# Mutating a minibinder against a Streptomyces nucleic acid-binding protein

The target is a nucleic acid-binding protein from Streptomyces.

Target sequence: MATTYDFPSDLLAGQEELHQVRAELTALLKRLPWSVEPLDGFSDDNGWRKVERPASPGWSADEQAEVEKLRQRERELAVFVSTHRYWSEITGADQVSARSELKRAHETPPAGTPPRDA

Starting minibinder: QYSPLEILRMMALKAKESGNVNLYFLFEDYYDRFKELEEEGFYNKFLEDILEEAIKIFDFFYN

A model of the two together, with the target as the first chain:
């Protein structure tokens, strides 16, 4: 297992943007009402577990458009990464290992860390 | 009857069995993303749209 794959710069940048778009989309969804559609609230309390949701106004047209803009970019990046020609240039177990390393790339320190001395 | 996550997993496995690594990675990505959003507690048409997109892609290649 290689310690680092040499990803094409566009593949690495695409994966990094995908991670950022997904973080932005998740943060946006957390600020929006719990349902896209307008719905009445409800409360169900069975004595030791309580489920409550306030009435939801749904999402405005502007909110739906913003989510769709981010979702469209997410789709484009996910397809770009998954169908990149790099995957056809490596083989077998390296494909799976490299894919896993790429998905974790946002966790890798900047390239100022020296390689292992071996 | 299968849950959305089971459906996504089955599509990924079909792509893997077919030797299509690109589709395998794509459907695994759909599975992981759906699971992340579901775990955050989101319930909405957005999740349904994610599943429907994956189904359209699968249908194009396999049906």
């Amino acid at each position: 297992m290689a310690t680092t794959y040499d990803f094409p710069s566009d593949l690495l940048a695409g994966q990094e943007e995908l991670h950022q778009v997904r973080a932005e989309l998740t943060a946006l969804l957390k600020r929006l009402p719990w349902s896209v559609e307008p719905l009445d609230g409800f409360s169900d309390d069975n004595g030791w577990r309580k489920v409550e949701r306030p009435a939801s106004p749904g999402w405005s047209a502007d909110e739906q458009a913003e989510v769709e803009k981010l979702r469209q970019r997410e789709r484009e990046l996910a397809v770009f990464v998954s169908t990149h020609r790099y995957w056809s240039e490596i083989t077998g177990a390296d494909q799976v290992s490299a894919r896993s390393e790429l998905k974790r790339a946002h966790e890798t320190p900047p390239a100022g860390t020296p390689p292992r001395d071996a | 009857q299968y849950s959305p996550l089971e459906i996504l997993r089955m599509m990924a496995l079909k792509a893997k069995e077919s030797g299509n690594v690109n589709l395998y990675f794509l459907f695994e990505d759909y599975y992981d993303r759906f699971k992340e959003l579901e775990e955050e507690g989101f319930y909405n048409k957005f999740l349904e749209d994610i599943l429907e997109e994956a189904i359209k892609i699968f249908d194009f290649f396999y049906n």

Every structure here comes from a model, and every effect on binding is predicted from those structures rather than measured.

## 1. Val21 to Ile

Is changing Val21 to Ile, in the binder's second helix, likely to hurt the interaction with the target? No, the prediction is that it helps.

Both side chains rest against the target's Gln95. Isoleucine keeps valine's branched shape and adds a carbon, so it may cover the same partner more fully. This candidate becomes the running best.

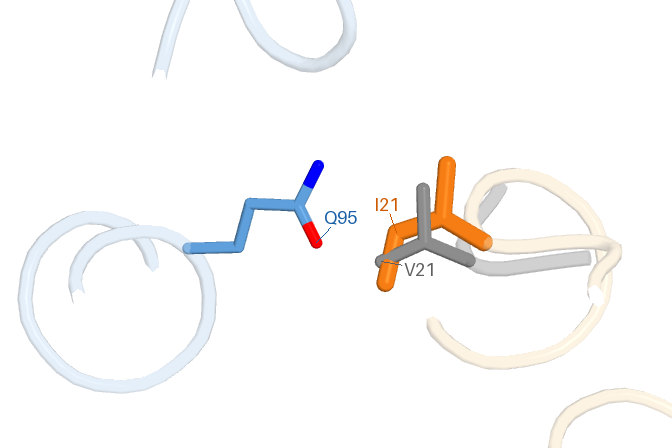
Val21 to Ile beside target Gln95, with the old side chain gray, the new one orange and the target blue. Throughout, dashed lines are the polar contacts of just the one model drawn; the description keeps to bonds found in a majority of the models.

## 2. Tyr43 to Ser

If we mutate Tyr43 to Ser, in the loop between the binder's second and third helices, does binding suffer? No, predicted binding improves.

Tyrosine lies against target Arg53, whereas serine only grazes target Trp34, Ser35 and Val36. Elsewhere, binder Phe25 gains target Ser82 and binder Ile50 gains target Arg71, while binder Phe46 leaves target Leu25. Removing the bulky ring may let the helices settle better. We carry Ser43 forward with Ile21.

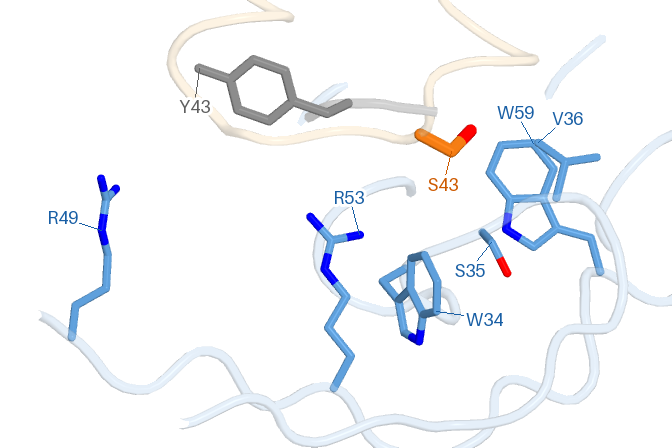
Tyr43 to Ser, with target Trp34, Ser35, Val36 and Arg53.

## 3. Leu26 to Met

Does Leu26 to Met, in the binder's second helix, represent an improvement? No, it is a large predicted regression.

Methionine meets the same target residues as leucine, Val79 and Ser82, while binder Phe25 trades target Ser82 for Val96. Leucine's branched shape may fit better, but these modest shifts do not explain so large a loss. Leu26 stays.

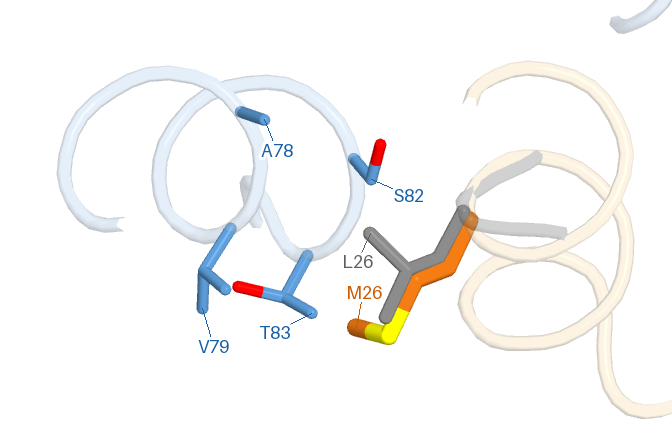
Leu26 to Met, with target Ala78, Val79, Ser82 and Thr83.

## 4. Arg33 to Phe

Does the binder gain or lose affinity with Arg33 to Phe, further along that helix? It is predicted to lose affinity.

Arginine forms a salt bridge with target Glu74 and hydrogen bonds to target Thr26 and the backbone of Arg22, despite lying against that residue's like charge. Phenylalanine touches Arg22 and Glu74 but cannot make those bonds, which probably explains the loss. Binder Phe46 also leaves target Val67 and Arg71, and a new hydrogen bond from binder Tyr30 to Glu74 apparently fails to compensate. We keep Arg33.

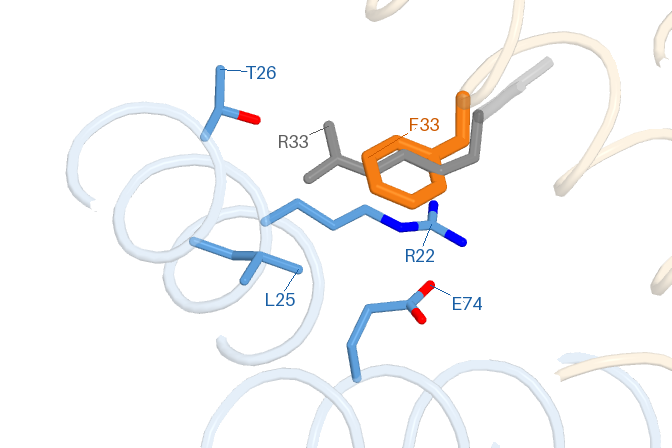
Arg33 to Phe, with target Arg22, Leu25, Thr26 and Glu74.

## 5. Phe42 to Tyr

In your view, is Phe42 to Tyr, in the binder's loop, a gain or a loss? Seemingly neither; the prediction is a wash.

Phenylalanine contacts target Thr26, Leu29 and Lys30, and tyrosine, with its added hydroxyl, retains only Leu29. Binder Arg33 loses its hydrogen bond to Thr26 and binder Glu40 its salt bridge to Lys30, while binder Leu26 gains target Ala78. The contacts alone would suggest a cost, yet none shows. The running best is unchanged.

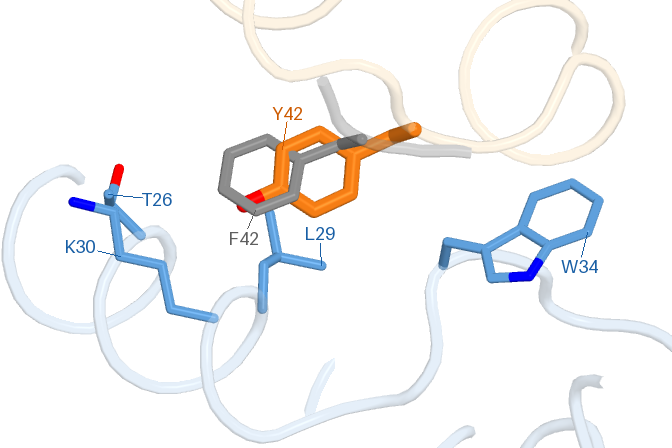
Phe42 to Tyr, with target Thr26, Leu29, Lys30 and Trp34.

## 6. Phe42 to Asp

Could you tell me whether Phe42 to Asp is likely to hurt the interaction? Yes, the model suggests it does.

Aspartate gives up the ring's hold on target Thr26, Leu29 and Lys30 and finds no lasting partner. A short, charged side chain is presumably a poor match for the nonpolar Leu29. Farther away, among other shifts, binder Phe25 leaves target Ser82 and Trp87 and picks up Val96. We set this candidate aside.

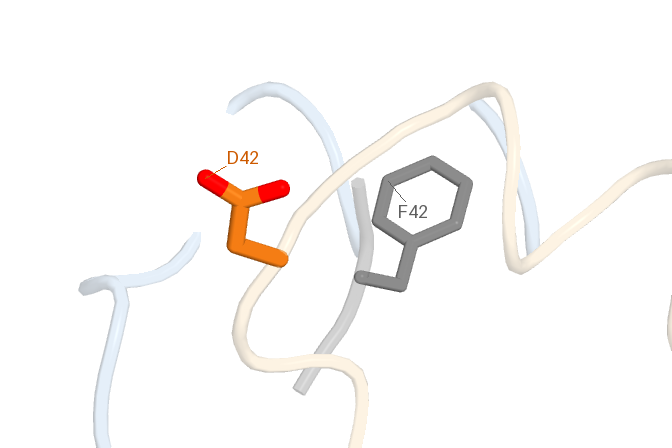
Phe42 to Asp, with the old binder laid onto the new pose and no target residues drawn.

## 7. Phe42 to Ile

If we instead change Phe42 to Ile, does binding suffer? No, it is expected to improve.

Of the ring's partners, isoleucine keeps only target Leu29. Binder Glu40 now leans on target Thr26, and binder Phe46 loses target Val67. A compact hydrophobic side chain may suit Leu29 while leaving room for its neighbours, so fit seems to matter more than reach. Ile42 joins Ile21 and Ser43 in the running best.

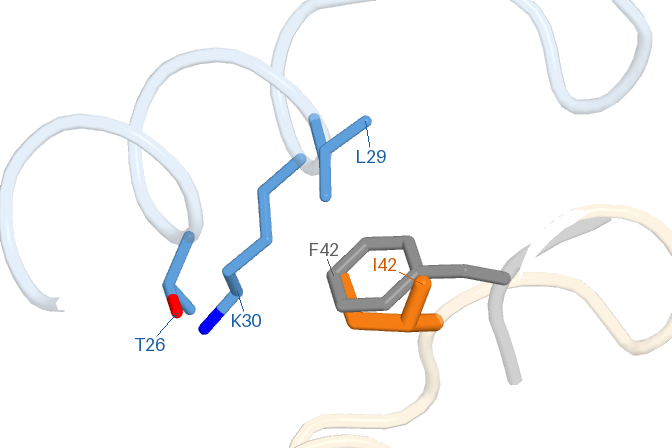
Phe42 to Ile, with target Thr26, Leu29 and Lys30.

## 8. Asn44 to Gln

Is Asn44 to Gln, in the binder's third helix, an improvement? No, predicted binding is neither better nor worse.

Asparagine hydrogen bonds to the target's Asp44, while the longer glutamine makes no persistent contact. That bond seems to be worth little, perhaps because water can replace it. Asn44 remains.

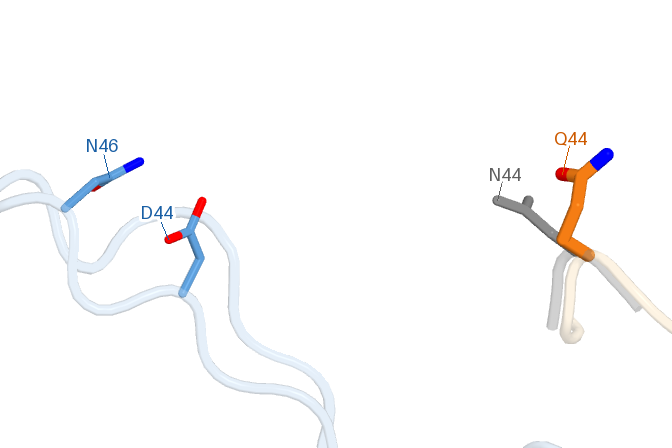
Binder Asn44 to Gln, with target Asp44 and Asn46.

## 9. Ile21 to Met

Tell me, does Ile21 to Met, in the binder's second helix, gain or lose affinity? Neither; computed affinity is about the same.

Isoleucine sits against target Gln95, whereas the more flexible methionine only brushes Gln95 and Arg99. Binder Asn22 moves its hydrogen bond from the backbone of target Ser82 to Arg99, binder Phe25 exchanges target Trp87 for Val96, and binder Asp32 loses its salt bridge to Arg99. These changes may roughly cancel. We keep Ile21.

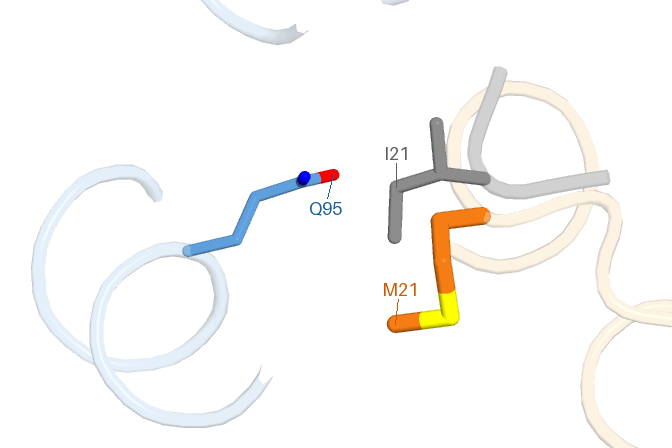
Ile21 to Met, with target Gln95.

## 10. Lys45 to Asn

Would you call Lys45 to Asn, in the binder's third helix, a gain or a loss? By the prediction, it is seemingly neither.

Lysine has no stable partner on the target, and asparagine only skims target Trp34 and Ser35. The position is probably too peripheral for the lost charge to matter. The mutation is not carried forward.

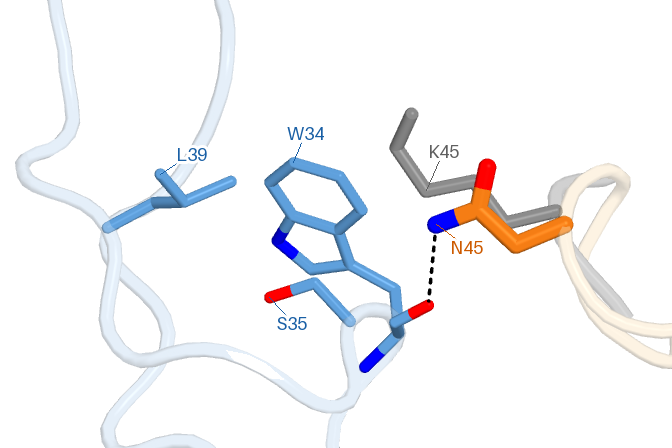
Lys45 to Asn, with target Trp34, Ser35 and Leu39.

## 11. Leu26 to Tyr

Is Leu26 to Tyr, in the binder's second helix, likely to hurt the interaction? Yes, it is predicted to hurt.

In the running best, leucine rests on target Ser82. Tyrosine contacts target Val79 instead, and binder Ile42 picks up target Lys30. The large, flat ring may fit this stretch of target helix less well than leucine does. Leu26 is retained.

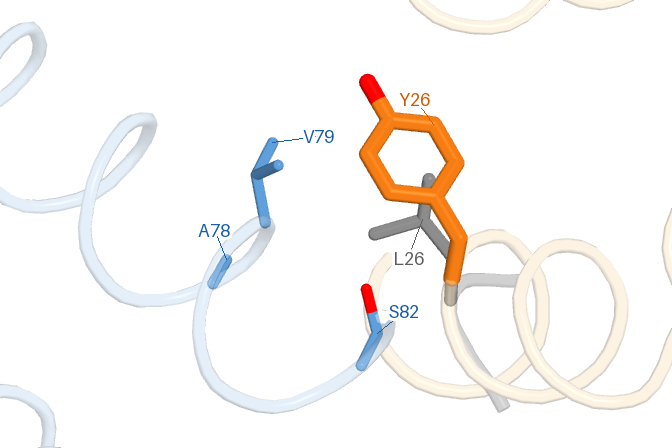
Leu26 to Tyr, with target Ala78, Val79 and Ser82.

## 12. Asn22 to Ser

If we mutate Asn22 to Ser, a turn earlier in the same binder helix, does binding suffer? No, it holds steady in the model.

Serine preserves the contact with target Thr83 but drops asparagine's hydrogen bond to the backbone of target Ser82. A smaller polar residue appears sufficient here. With no advantage to the change, Asn22 stays.

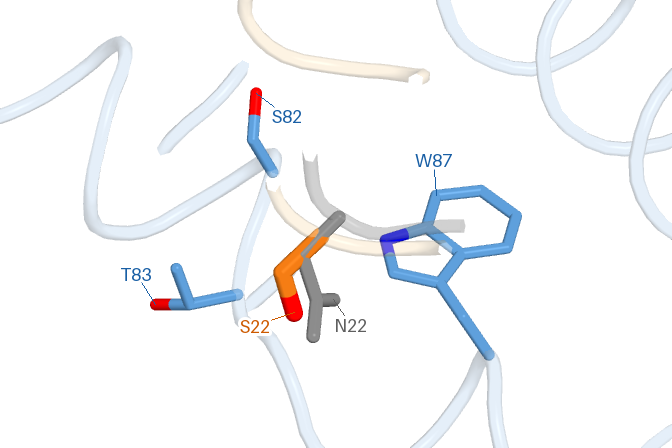
Asn22 to Ser, with target Ser82, Thr83 and Trp87.

## 13. Asn44 to Ala

Does Asn44 to Ala, in the binder's third helix, improve on the running best? No, modelled binding comes out about level.

Alanine's methyl group cannot hydrogen bond to target Asp44 and finds no other steady partner. Binder Glu53 also loses its close packing against target Arg75. As with glutamine, the bond to Asp44 looks dispensable. The running best stands.

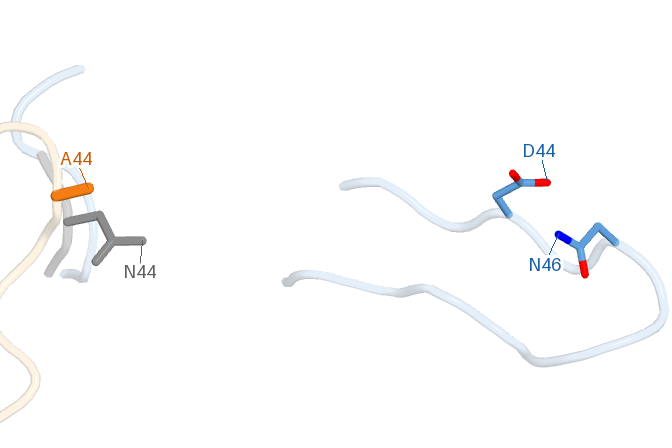
Binder Asn44 to Ala, with target Asp44 and Asn46.

## 14. Asp32 to Ser

Does Asp32 to Ser, in the binder's second helix, gain or lose affinity? Neither; predicted affinity is essentially unchanged.

Aspartate forms salt bridges with target Arg99 and Lys103, while the neutral serine hardly reaches Lys103. Binder Asn22 switches its hydrogen bond from target Ser82 to Arg99, and binder Phe25 trades target Trp87 for Val96. This rearrangement may offset the lost charge pairing. We keep Asp32.

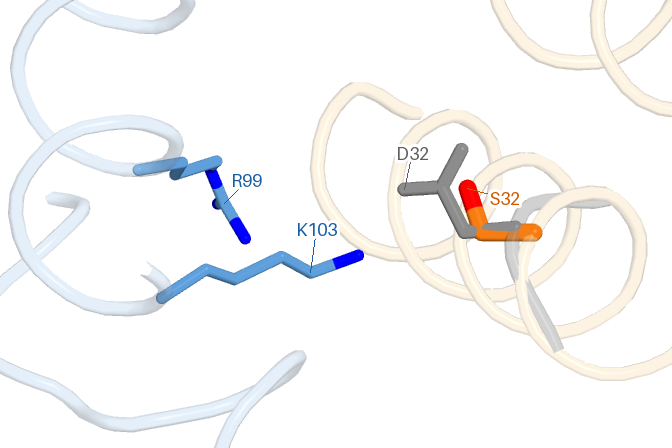
Asp32 to Ser, with target Arg99 and Lys103.

## 15. Arg33 to Tyr

What is your view of Arg33 to Tyr, at the next binder position: gain or loss? Seemingly a loss, going by the prediction.

Tyrosine lies against target Arg22 and Glu74, but its hydroxyl replaces neither the salt bridge to Glu74 nor the hydrogen bonds to target Thr26 and the Arg22 backbone. New contacts from binder Glu28 to target Arg99 and from binder Phe46 to target Leu25 do not appear to make up the difference. Both aromatic substitutions point to a need for arginine's polar bonds, and Arg33 remains.

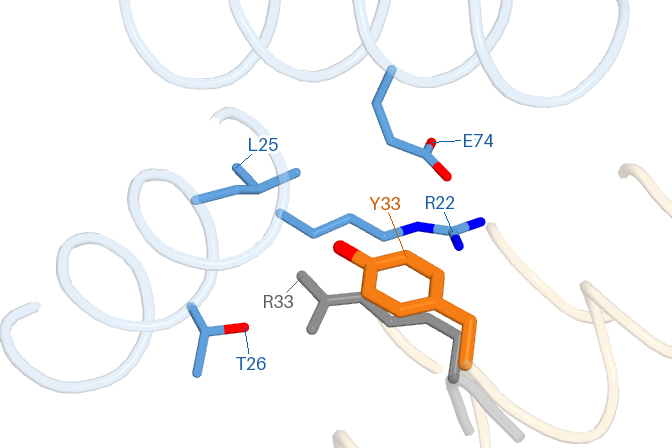
Arg33 to Tyr, with target Arg22, Leu25, Thr26 and Glu74.

## 16. Asp32 to Met

Can you tell me whether Asp32 to Met is likely to hurt the interaction? No, the predicted interaction stays much the same.

Methionine forfeits the salt bridges to target Arg99 and Lys103 and settles on nothing else. Binder Asn22 and Phe25 rearrange as they do with serine here, and binder Phe46 gains target Leu25. With both a polar and a hydrophobic replacement tolerated, this charge seems optional. The running best does not change.

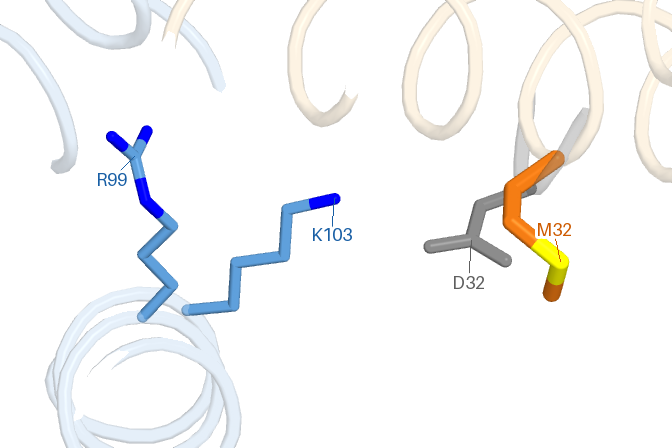
Asp32 to Met, with target Arg99 and Lys103.

## 17. Glu40 to Arg

If we change Glu40 to Arg, near the end of the binder's second helix, does binding suffer? Yes, predicted binding suffers greatly.

Glutamate rests against target Thr26 and forms a salt bridge with target Lys30. Arginine loses both, making only a backbone hydrogen bond to Lys30. The likely cause is the charge reversal, which puts a positive side chain near a positive lysine. We keep Glu40.

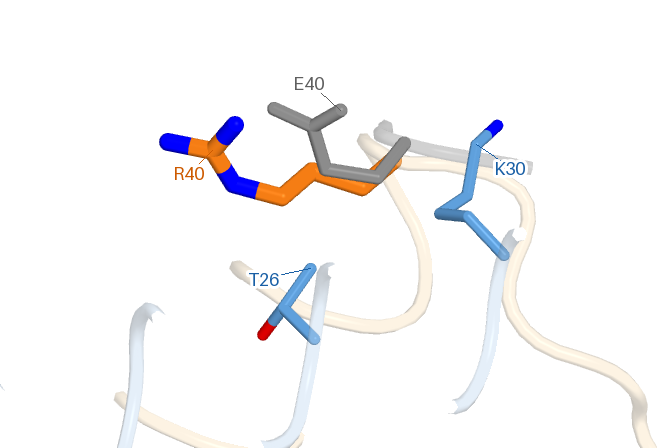
Glu40 to Arg, with target Thr26 and Lys30.

## 18. Leu26 to Lys

Does Leu26 to Lys, earlier in that helix, represent an improvement? No, it is a predicted regression.

Leucine sits against target Ser82, whereas lysine makes only glancing contact with target Val79 and Ser82. Binder Glu28 gains a salt bridge and other contacts with target Arg99, apparently to insufficient effect. Like methionine and tyrosine, lysine probably cannot reproduce leucine's compact, branched fit. Leu26 stays.

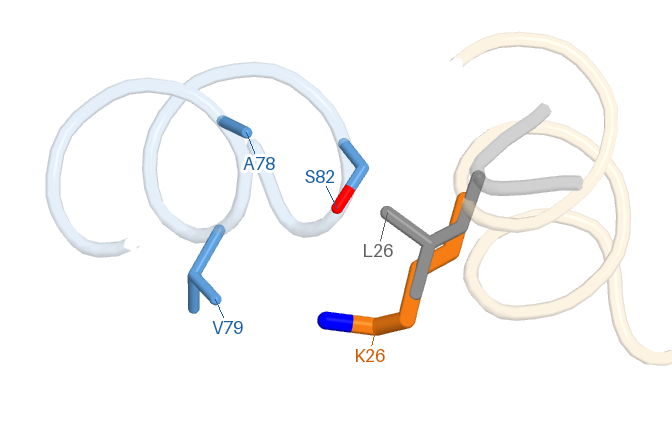
Leu26 to Lys, with target Ala78, Val79 and Ser82.

## What this target wants from a binder

The best design overall is candidate 7, which combines Val21 to Ile, Tyr43 to Ser and Phe42 to Ile. It is predicted to bind far better than the starting design, and its interface is modelled with confidence.

Final sequence: QYSPLEILRMMALKAKESGNINLYFLFEDYYDRFKELEEEGISNKFLEDILEEAIKIFDFFYN

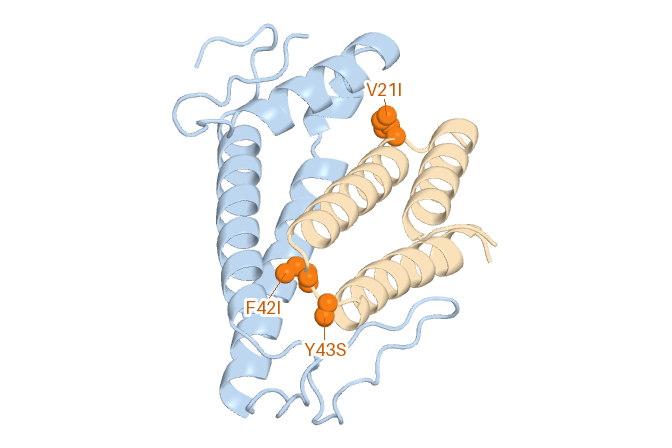
The final complex, with the target pale blue, the binder pale orange, and the mutated side chains Ile21, Ile42 and Ser43 as orange spheres.

Along the binder's second helix, the predictions favor branched hydrophobic residues at 21 and 26: isoleucine against target Gln95, where methionine does about as well, and leucine against target Ser82. They also favor complementary charges, with binder Arg33 facing target Glu74 and binder Glu40 facing target Lys30. In the binder's loop they prefer smaller side chains to the original rings: Ile42 against target Leu29, and Ser43, which in the final model hydrogen bonds to the backbone of target Trp34.

Other binder residues contribute contacts but are untested by mutation. Phe25 lies among target Ser82, Trp87, Gln95 and Arg99, and binder Phe46 and Ile50 meet target Arg71. Binder Asp29 pairs with target Arg22 and Lys103, and binder Glu53 with target Arg71 and Arg75.

Binder positions 22, 32, 44 and 45 tolerate the substitutions tried, so a modelled hydrogen bond or salt bridge is not always an important one. The predictions argue against an aromatic ring at 33, aspartate at 42 and tyrosine or lysine at 26, and most strongly against methionine at 26 and a reversal of charge at 40.